Side-chain substitutions in a minibinder against shikimate kinase

The target is shikimate kinase from Actinomycetota: MSRPDLVLVGIPGAGKSTVAALVAQSLGVPVVEVDDLVEAELGAPADEVFADGETLYREVEERVSLAALQGPGVVALASGAVESALVRDALAGLPVAWLRTSVASATRRLGMNSFGMEALVAIRNRMDAMLAQRAPCYAAVATLVVDTDRLSASQVASAVLQQGAVQ

The starting design is an 87-residue minibinder: GYRTRTLRFRPRDDPDNEYVFRIRRDLDRPGDRERVYVDARFAIEADDGRLVPVVLNNVHMSLRKLRFLFELAGITPENVDNEVEVD

The two are predicted to dock like this:
Amino acid sequence: MSRPDLVLVGIPGAGKSTVAALVAQSLGVPVVEVDDLVEAELGAPADEVFADGETLYREVEERVSLAALQGPGVVALASGAVESALVRDALAGLPVAWLRTSVASATRRLGMNSFGMEALVAIRNRMDAMLAQRAPCYAAVATLVVDTDRLSASQVASAVLQQGAVQ
Amino acid sequence: GYRTRTLRFRPRDDPDNEYVFRIRRDLDRPGDRERVYVDARFAIEADDGRLVPVVLNNVHMSLRKLRFLFELAGITPENVDNEVEVD
């Protein structure tokens, strides 16, 4: 079976898609966007499916993630996929970069600073809870951690290429 | 061209307080990661339990960012009834 050249994990706003594209371009390999594959599998845009059930979404996310991890390319993993024990097991022995991003930076990159101060506080508290839940999973699977807060996407991609993408 | 959809979520404990997302997807840019424009009215629960209203006017975002907004709004099968309109 084929293996990914690199897997990227991290919370929403970590820059996984941009970094994956840059690294994949440098290596001459495909980008595998798990969120896009989940959308294709469900047969409808993700915006329609959310209302029908989180359980269906998580089941599809897990199956699609496992399939992506058996093929080549730079895999941008969905932010919640690491909550699956099966996904974490499949990541063992693969080059996994955690794009570690603070809630403040992630919120800014998602454009949520424009929501007003009270909404921004509520958003950051919800993201802090999400990160607290998922960070142990990211830490358990990562073979490389890149702190992204002070780096451009190009600088993050360069750091990943120097330390994690080459097998 | 654009494809427009309107999602309406009615909180089960307050069904008159509808959350609305009007989503326009740009069909001319299949590779664009920020491929929707969103008008929305919803709320986010603050730490003290108060609902903080959020209004979005023509905000450009990715579909994964939109999914995240639903999570922030507490939109789950257990919490809301939903309706989808295709324009």

All structures and outcomes here are computed rather than measured, so each verdict on binding is a prediction from a modelled interface.

The site mixes nonpolar and charged surfaces. The binder's helix covers a hydrophobic patch that includes target Pro12, Leu110, Met112 and Phe115, rests against target Phe50, and forms salt bridges with target Glu33, Asp35 and Arg58. The binder's strands and loops reach two target stretches, Pro45 to Gly53 and Glu118 to Asn125. Each mutant is compared with the working design, the best sequence up to that point.

The first mutant is I44V/E71D, and the modelled interface deteriorates. Binder Val44, on the third strand, still touches target Ala122 and Ile123. On the helix, binder Glu71 pairs with target Arg58 and makes a backbone hydrogen bond to Arg126, whereas the shorter Asp71 only grazes Arg126. Lost reach is a likely cause, though the two substitutions are not separated.

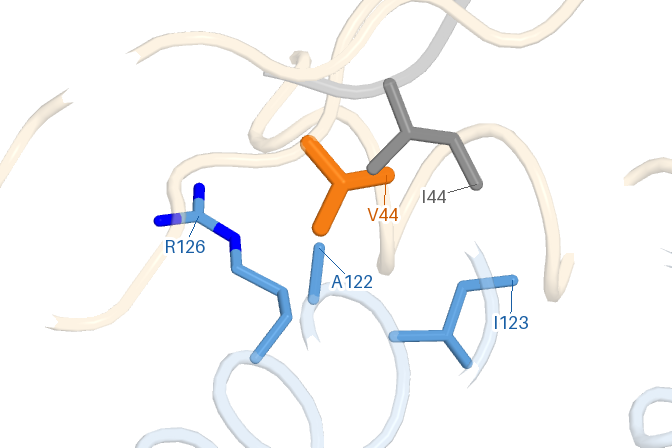
I44V beside target Ala122, Ile123 and Arg126, with the old side chain gray, the new one orange and target residues blue. Only one of the repeated predictions is pictured each time, with dashes for its possible hydrogen bonds; some don't hold up in repeat predictions, and the text doesn't count them.

D47T leaves the modelled interface essentially unchanged. In a binder loop, Asp47 lies against target Asn125 and hydrogen-bonds to it. Threonine gives up the packing but keeps a hydrogen bond, which may be enough. The working design stays as it is.

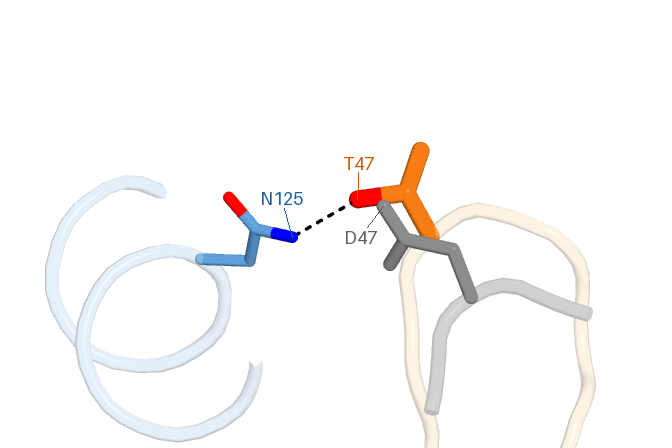
D47T next to target Asn125.

With F68I, the modelled interface holds level, and the substitution is not kept. Phe68 on the binder's helix touches target Pro12, Leu110, Met112, Met127 and Met130. Isoleucine lets go of Met127 and Met130, while binder Leu72 picks up Met127. The aromatic ring appears dispensable.

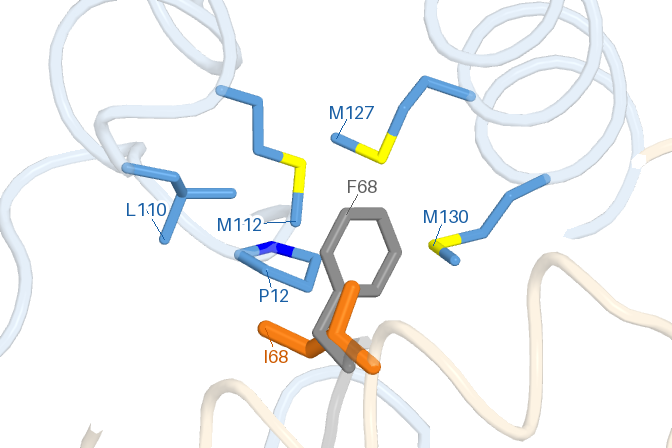
F68I among target Pro12, Leu110, Met112, Met127 and Met130.

Under D47N/L72H, the modelled interface deteriorates sharply. Beforehand, binder Asp47 bonds to target Asn125, and Leu72 on the binder's helix meets target Ile123 and Arg126. The mutant cannot be placed reliably on the target, so contacts cannot explain the loss or assign it to either substitution.

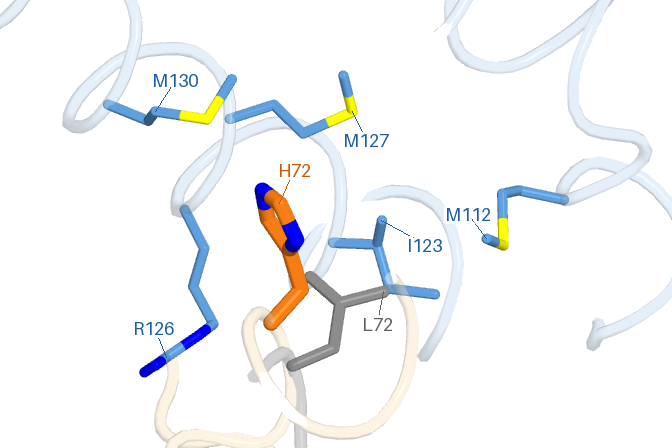
L72H among target Met112, Ile123, Arg126, Met127 and Met130.

I44L makes no appreciable difference to the modelled interface and is set aside. Leucine covers target Ala122 and Ile123 as isoleucine does, although binder Leu72 loses touch with Ile123. This spot seems to accept either branching pattern.

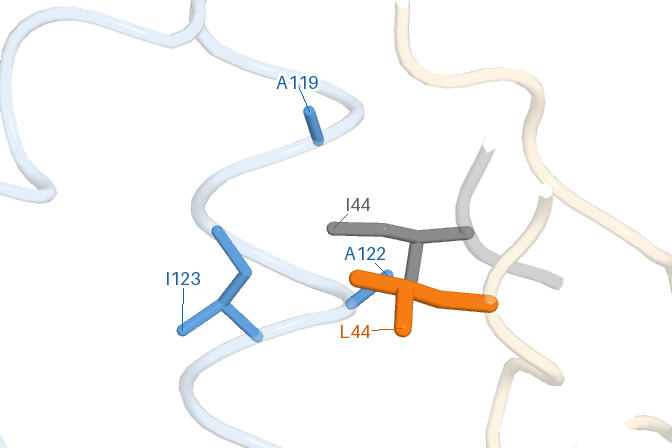
I44L facing target Ala119, Ala122 and Ile123.

With F68L, the modelled interface improves. Binder Leu68 keeps target Pro12 and Met112 but drops the ring's contacts with Leu110, Met127 and Met130, so contacts alone do not explain the gain. Leucine may fit more easily than phenylalanine and suit a helix better than beta-branched isoleucine. F68L enters the working design.

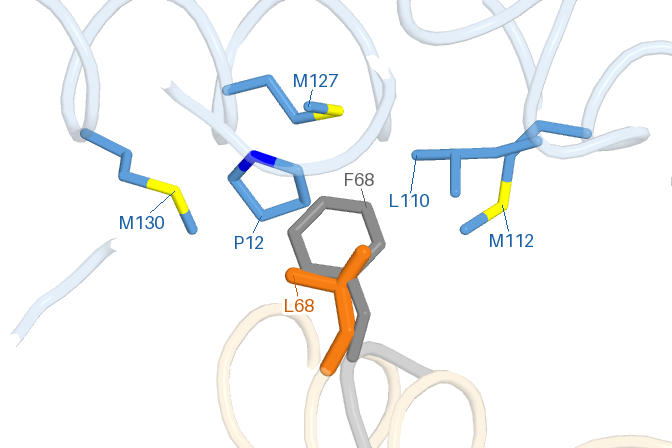
F68L among target Pro12, Leu110, Met112, Met127 and Met130.

R5H/L72Y makes the modelled interface deteriorate severely. On the binder's first strand, histidine replaces arginine's salt bridge to target Asp47 with a hydrogen bond. Binder Tyr72 adds target Met112 and Met127 to leucine's contacts with Ile123 and Arg126, while binder Arg67 leaves target Phe50. Lost charge pairing or crowding by the ring could be responsible.

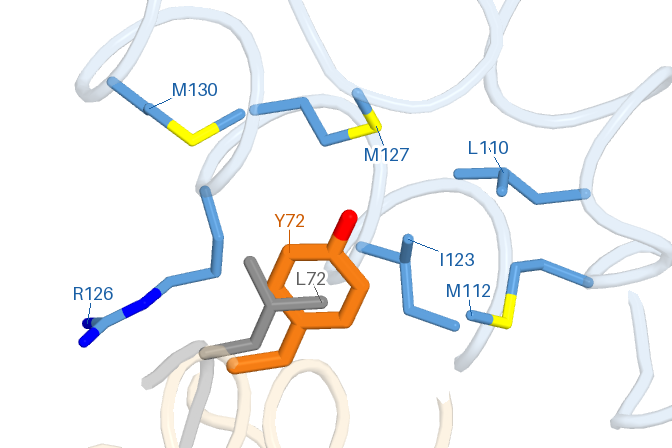
L72Y surrounded by target Met112, Ile123, Arg126 and Met127.

D47N on its own improves the modelled interface and is carried forward. Binder Asn47 stays against target Asn125, now with a backbone hydrogen bond, and adds a bond to Arg126. Nearby, binder Glu45 gains a backbone bond to target Arg126, and binder Ala46 meets target Ala122. The neutral amide may seat this loop better. The result also points to His72 as the likely problem in D47N/L72H, although that mutant still carries Phe68.

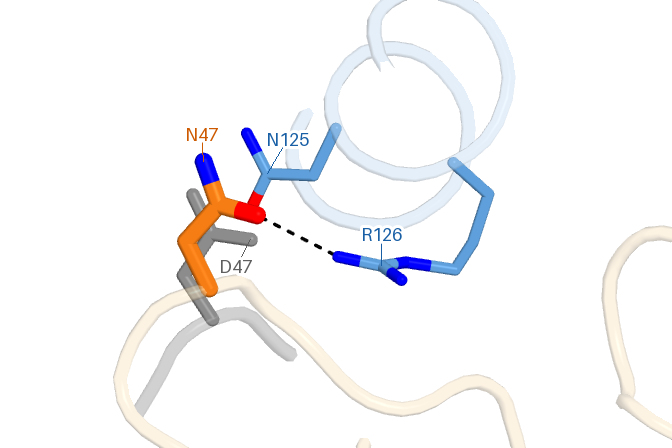
D47N beside target Asn125 and Arg126.

For P77E/V80F, the modelled interface improves, and both substitutions join the working design. Binder Pro77, in a loop, only brushes target Glu54, whereas glutamate lies against Gly53 and hydrogen-bonds with Glu54 and Thr55. Binder Arg67 and Asn82 also gain bonds to the target backbone at Val49 and Ala51, respectively. Position 80, on the binder's fifth strand, makes no lasting target contact with either side chain. The new bonds suggest a role for Glu77, but Phe80 could act through the binder's fold, so the credit stays with the pair.

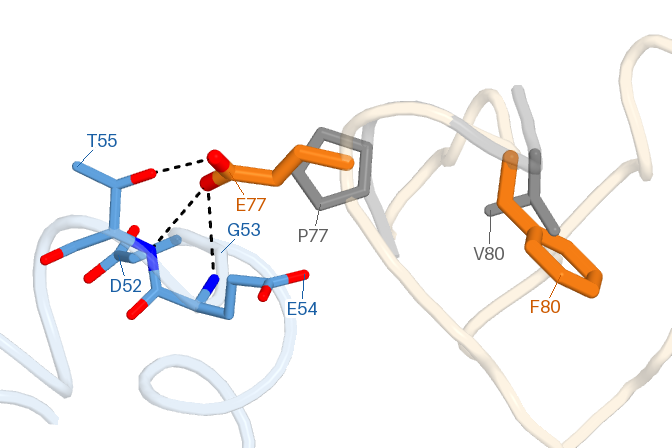
P77E/V80F with target Asp52, Gly53, Glu54 and Thr55.

The modelled interface of L68P deteriorates steeply. In the working design, binder Leu68 touches target Pro12, Leu110 and Met112, and proline retains only Pro12. Proline also lacks the backbone NH needed for helical hydrogen bonding, so it probably disturbs the helix too.

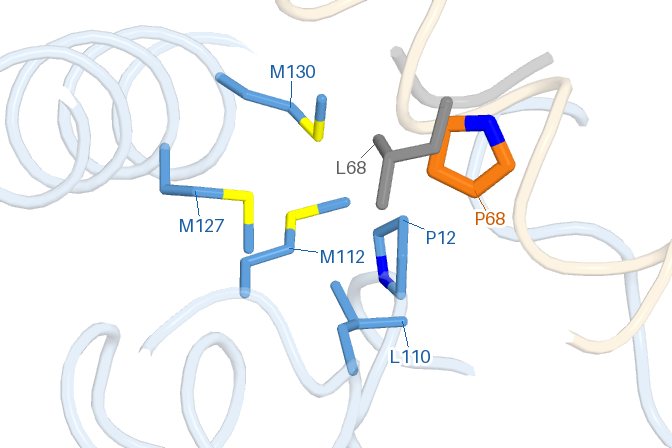
L68P near target Pro12, Leu110 and Met112.

N82Q leaves the modelled interface about where it is and is not adopted. On the binder's fifth strand, asparagine bonds to the backbone of target Ala51, while the longer glutamine simply rests against that residue. This particular hydrogen bond seems to matter little.

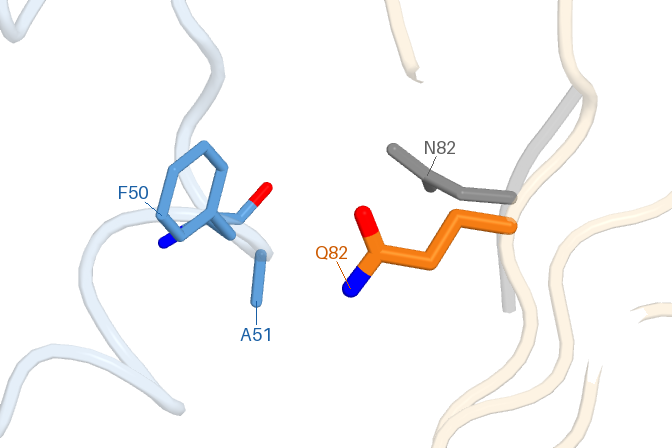
N82Q alongside target Phe50 and Ala51.

With I44Y, the modelled interface deteriorates greatly. Tyrosine keeps target Ala122 and Ile123 but loses Arg126, and binder Asn47 loses its backbone bond to target Asn125. Since leucine is tolerated here, the larger ring plausibly pushes the strand and adjoining loop out of place.

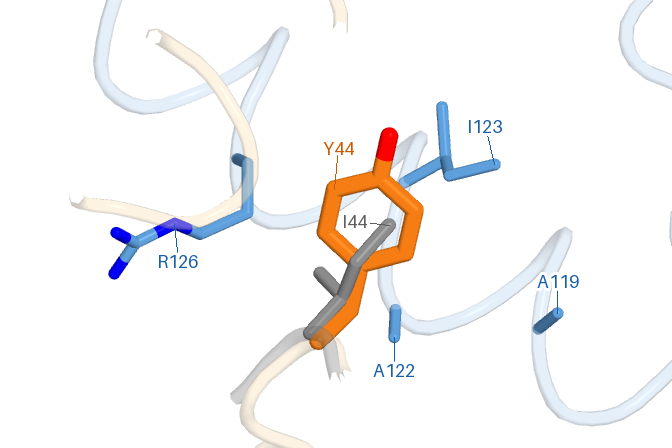
I44Y facing target Ala119, Ala122, Ile123 and Arg126.

L63W has little net effect on the modelled interface, so leucine stays. This position on the binder's helix trades target Ala46 for Phe50, while binder Arg67 loses its bond to the backbone of target Val49. The gain and losses may cancel.

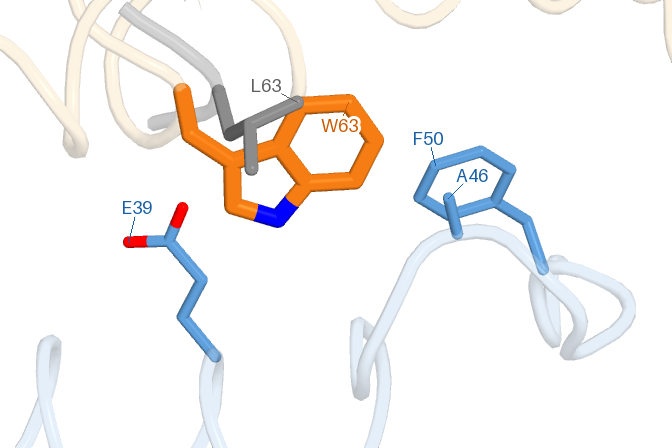
L63W near target Glu39, Ala46 and Phe50.

E71M brings a large deterioration of the modelled interface. Binder Glu71 now forms salt bridges with target Arg58 and Arg134. Methionine keeps the contact with target Met130 and gains a backbone bond to Arg126, but has no charge to sustain the bridges. Together with the earlier aspartate mutant, this suggests that both negative charge and reach matter.

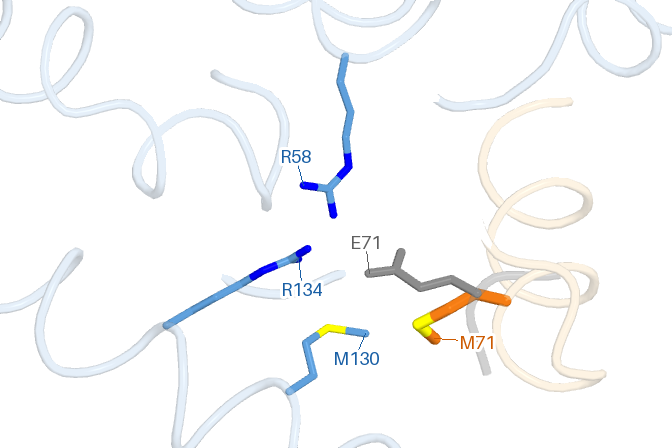
E71M with target Arg58, Met130 and Arg134.

Under L72M, the modelled interface deteriorates. Methionine preserves leucine's contacts with target Arg126 and Met127 and adds Ile123, yet binder Asn47 and Arg67 lose their bonds to target Asn125 and Val49. A longer, more flexible side chain may gain local contact at the expense of the overall fit.

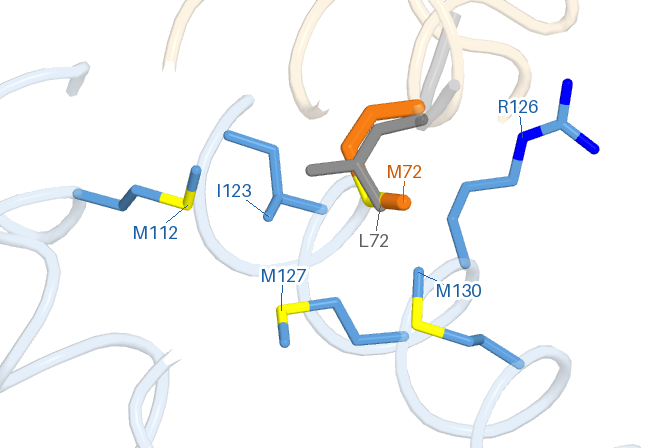
L72M among target Ile123, Arg126 and Met127.

L68K causes the modelled interface to deteriorate sharply. Lysine keeps target Pro12 but loses Leu110 and Met112, and binder Arg67 comes away from target Phe50. Placing a charge in this largely nonpolar patch is probably costly.

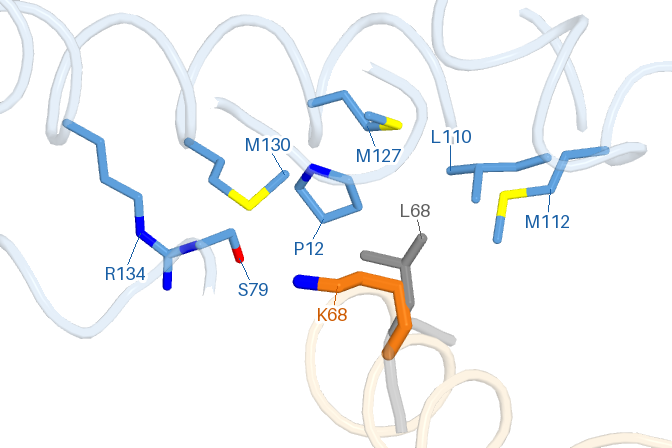
L68K near target Pro12, Leu110, Met112 and Arg134.

With R5H alone, the modelled interface is much the same, and arginine is retained. Binder Arg5 forms salt bridges with target Asp47 and Glu48, while histidine scarcely reaches Asp47. These bridges appear expendable, which makes Tyr72 the likelier cause of the loss in R5H/L72Y, although the working design has since changed.

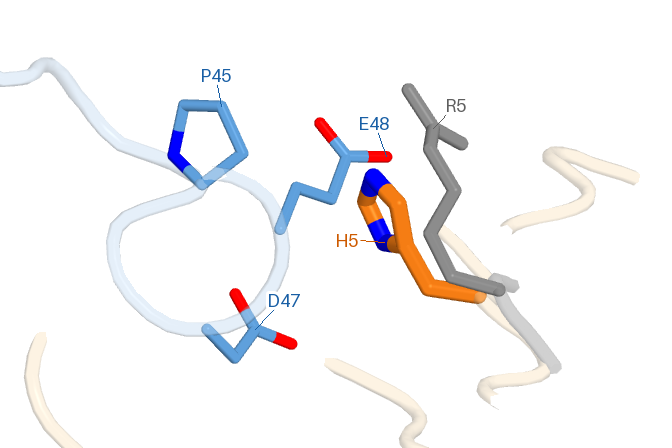
R5H beside target Pro45, Asp47 and Glu48.

The best design overall carries D47N/F68L/P77E/V80F. Its modelled interface is confidently predicted and greatly improved over the start.

Its sequence is: GYRTRTLRFRPRDDPDNEYVFRIRRDLDRPGDRERVYVDARFAIEANDGRLVPVVLNNVHMSLRKLRLLFELAGITEENFDNEVEVD

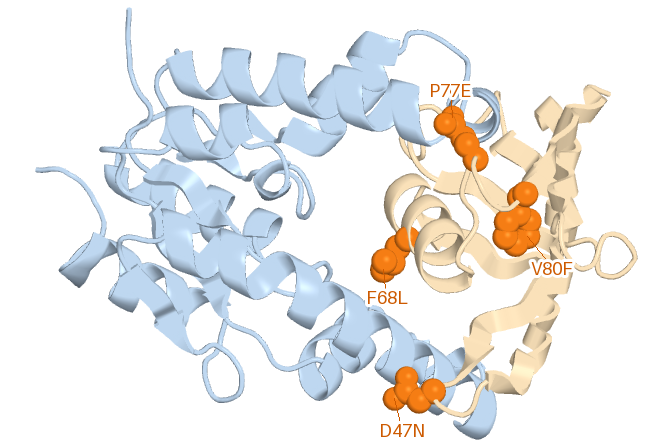
The final complex, with the target pale blue, the binder pale orange and side chains that differ from the start as orange spheres.

Against this target, the predictions favor a binder whose helix carries the interface through positions 68, 71 and 72. Leucine is preferred at 68, facing target Pro12, Leu110 and Met112, and at 72, facing target Arg126 and Met127. Position 71 calls for glutamate, long enough to pair with target Arg58 and Arg134. Beyond the helix, they favor isoleucine or leucine at binder position 44, asparagine at 47 beside target Asn125, and the binder pair Glu77 and Phe80, with the glutamate bonding to target Glu54 and Thr55.

Binder positions 5, 63 and 82 tolerate the substitutions tried. The predictions disfavor proline or lysine at 68, loss of the charge at 71, tyrosine at 44 and methionine at 72, and probably also a shorter acid at 71 or a ring at 72.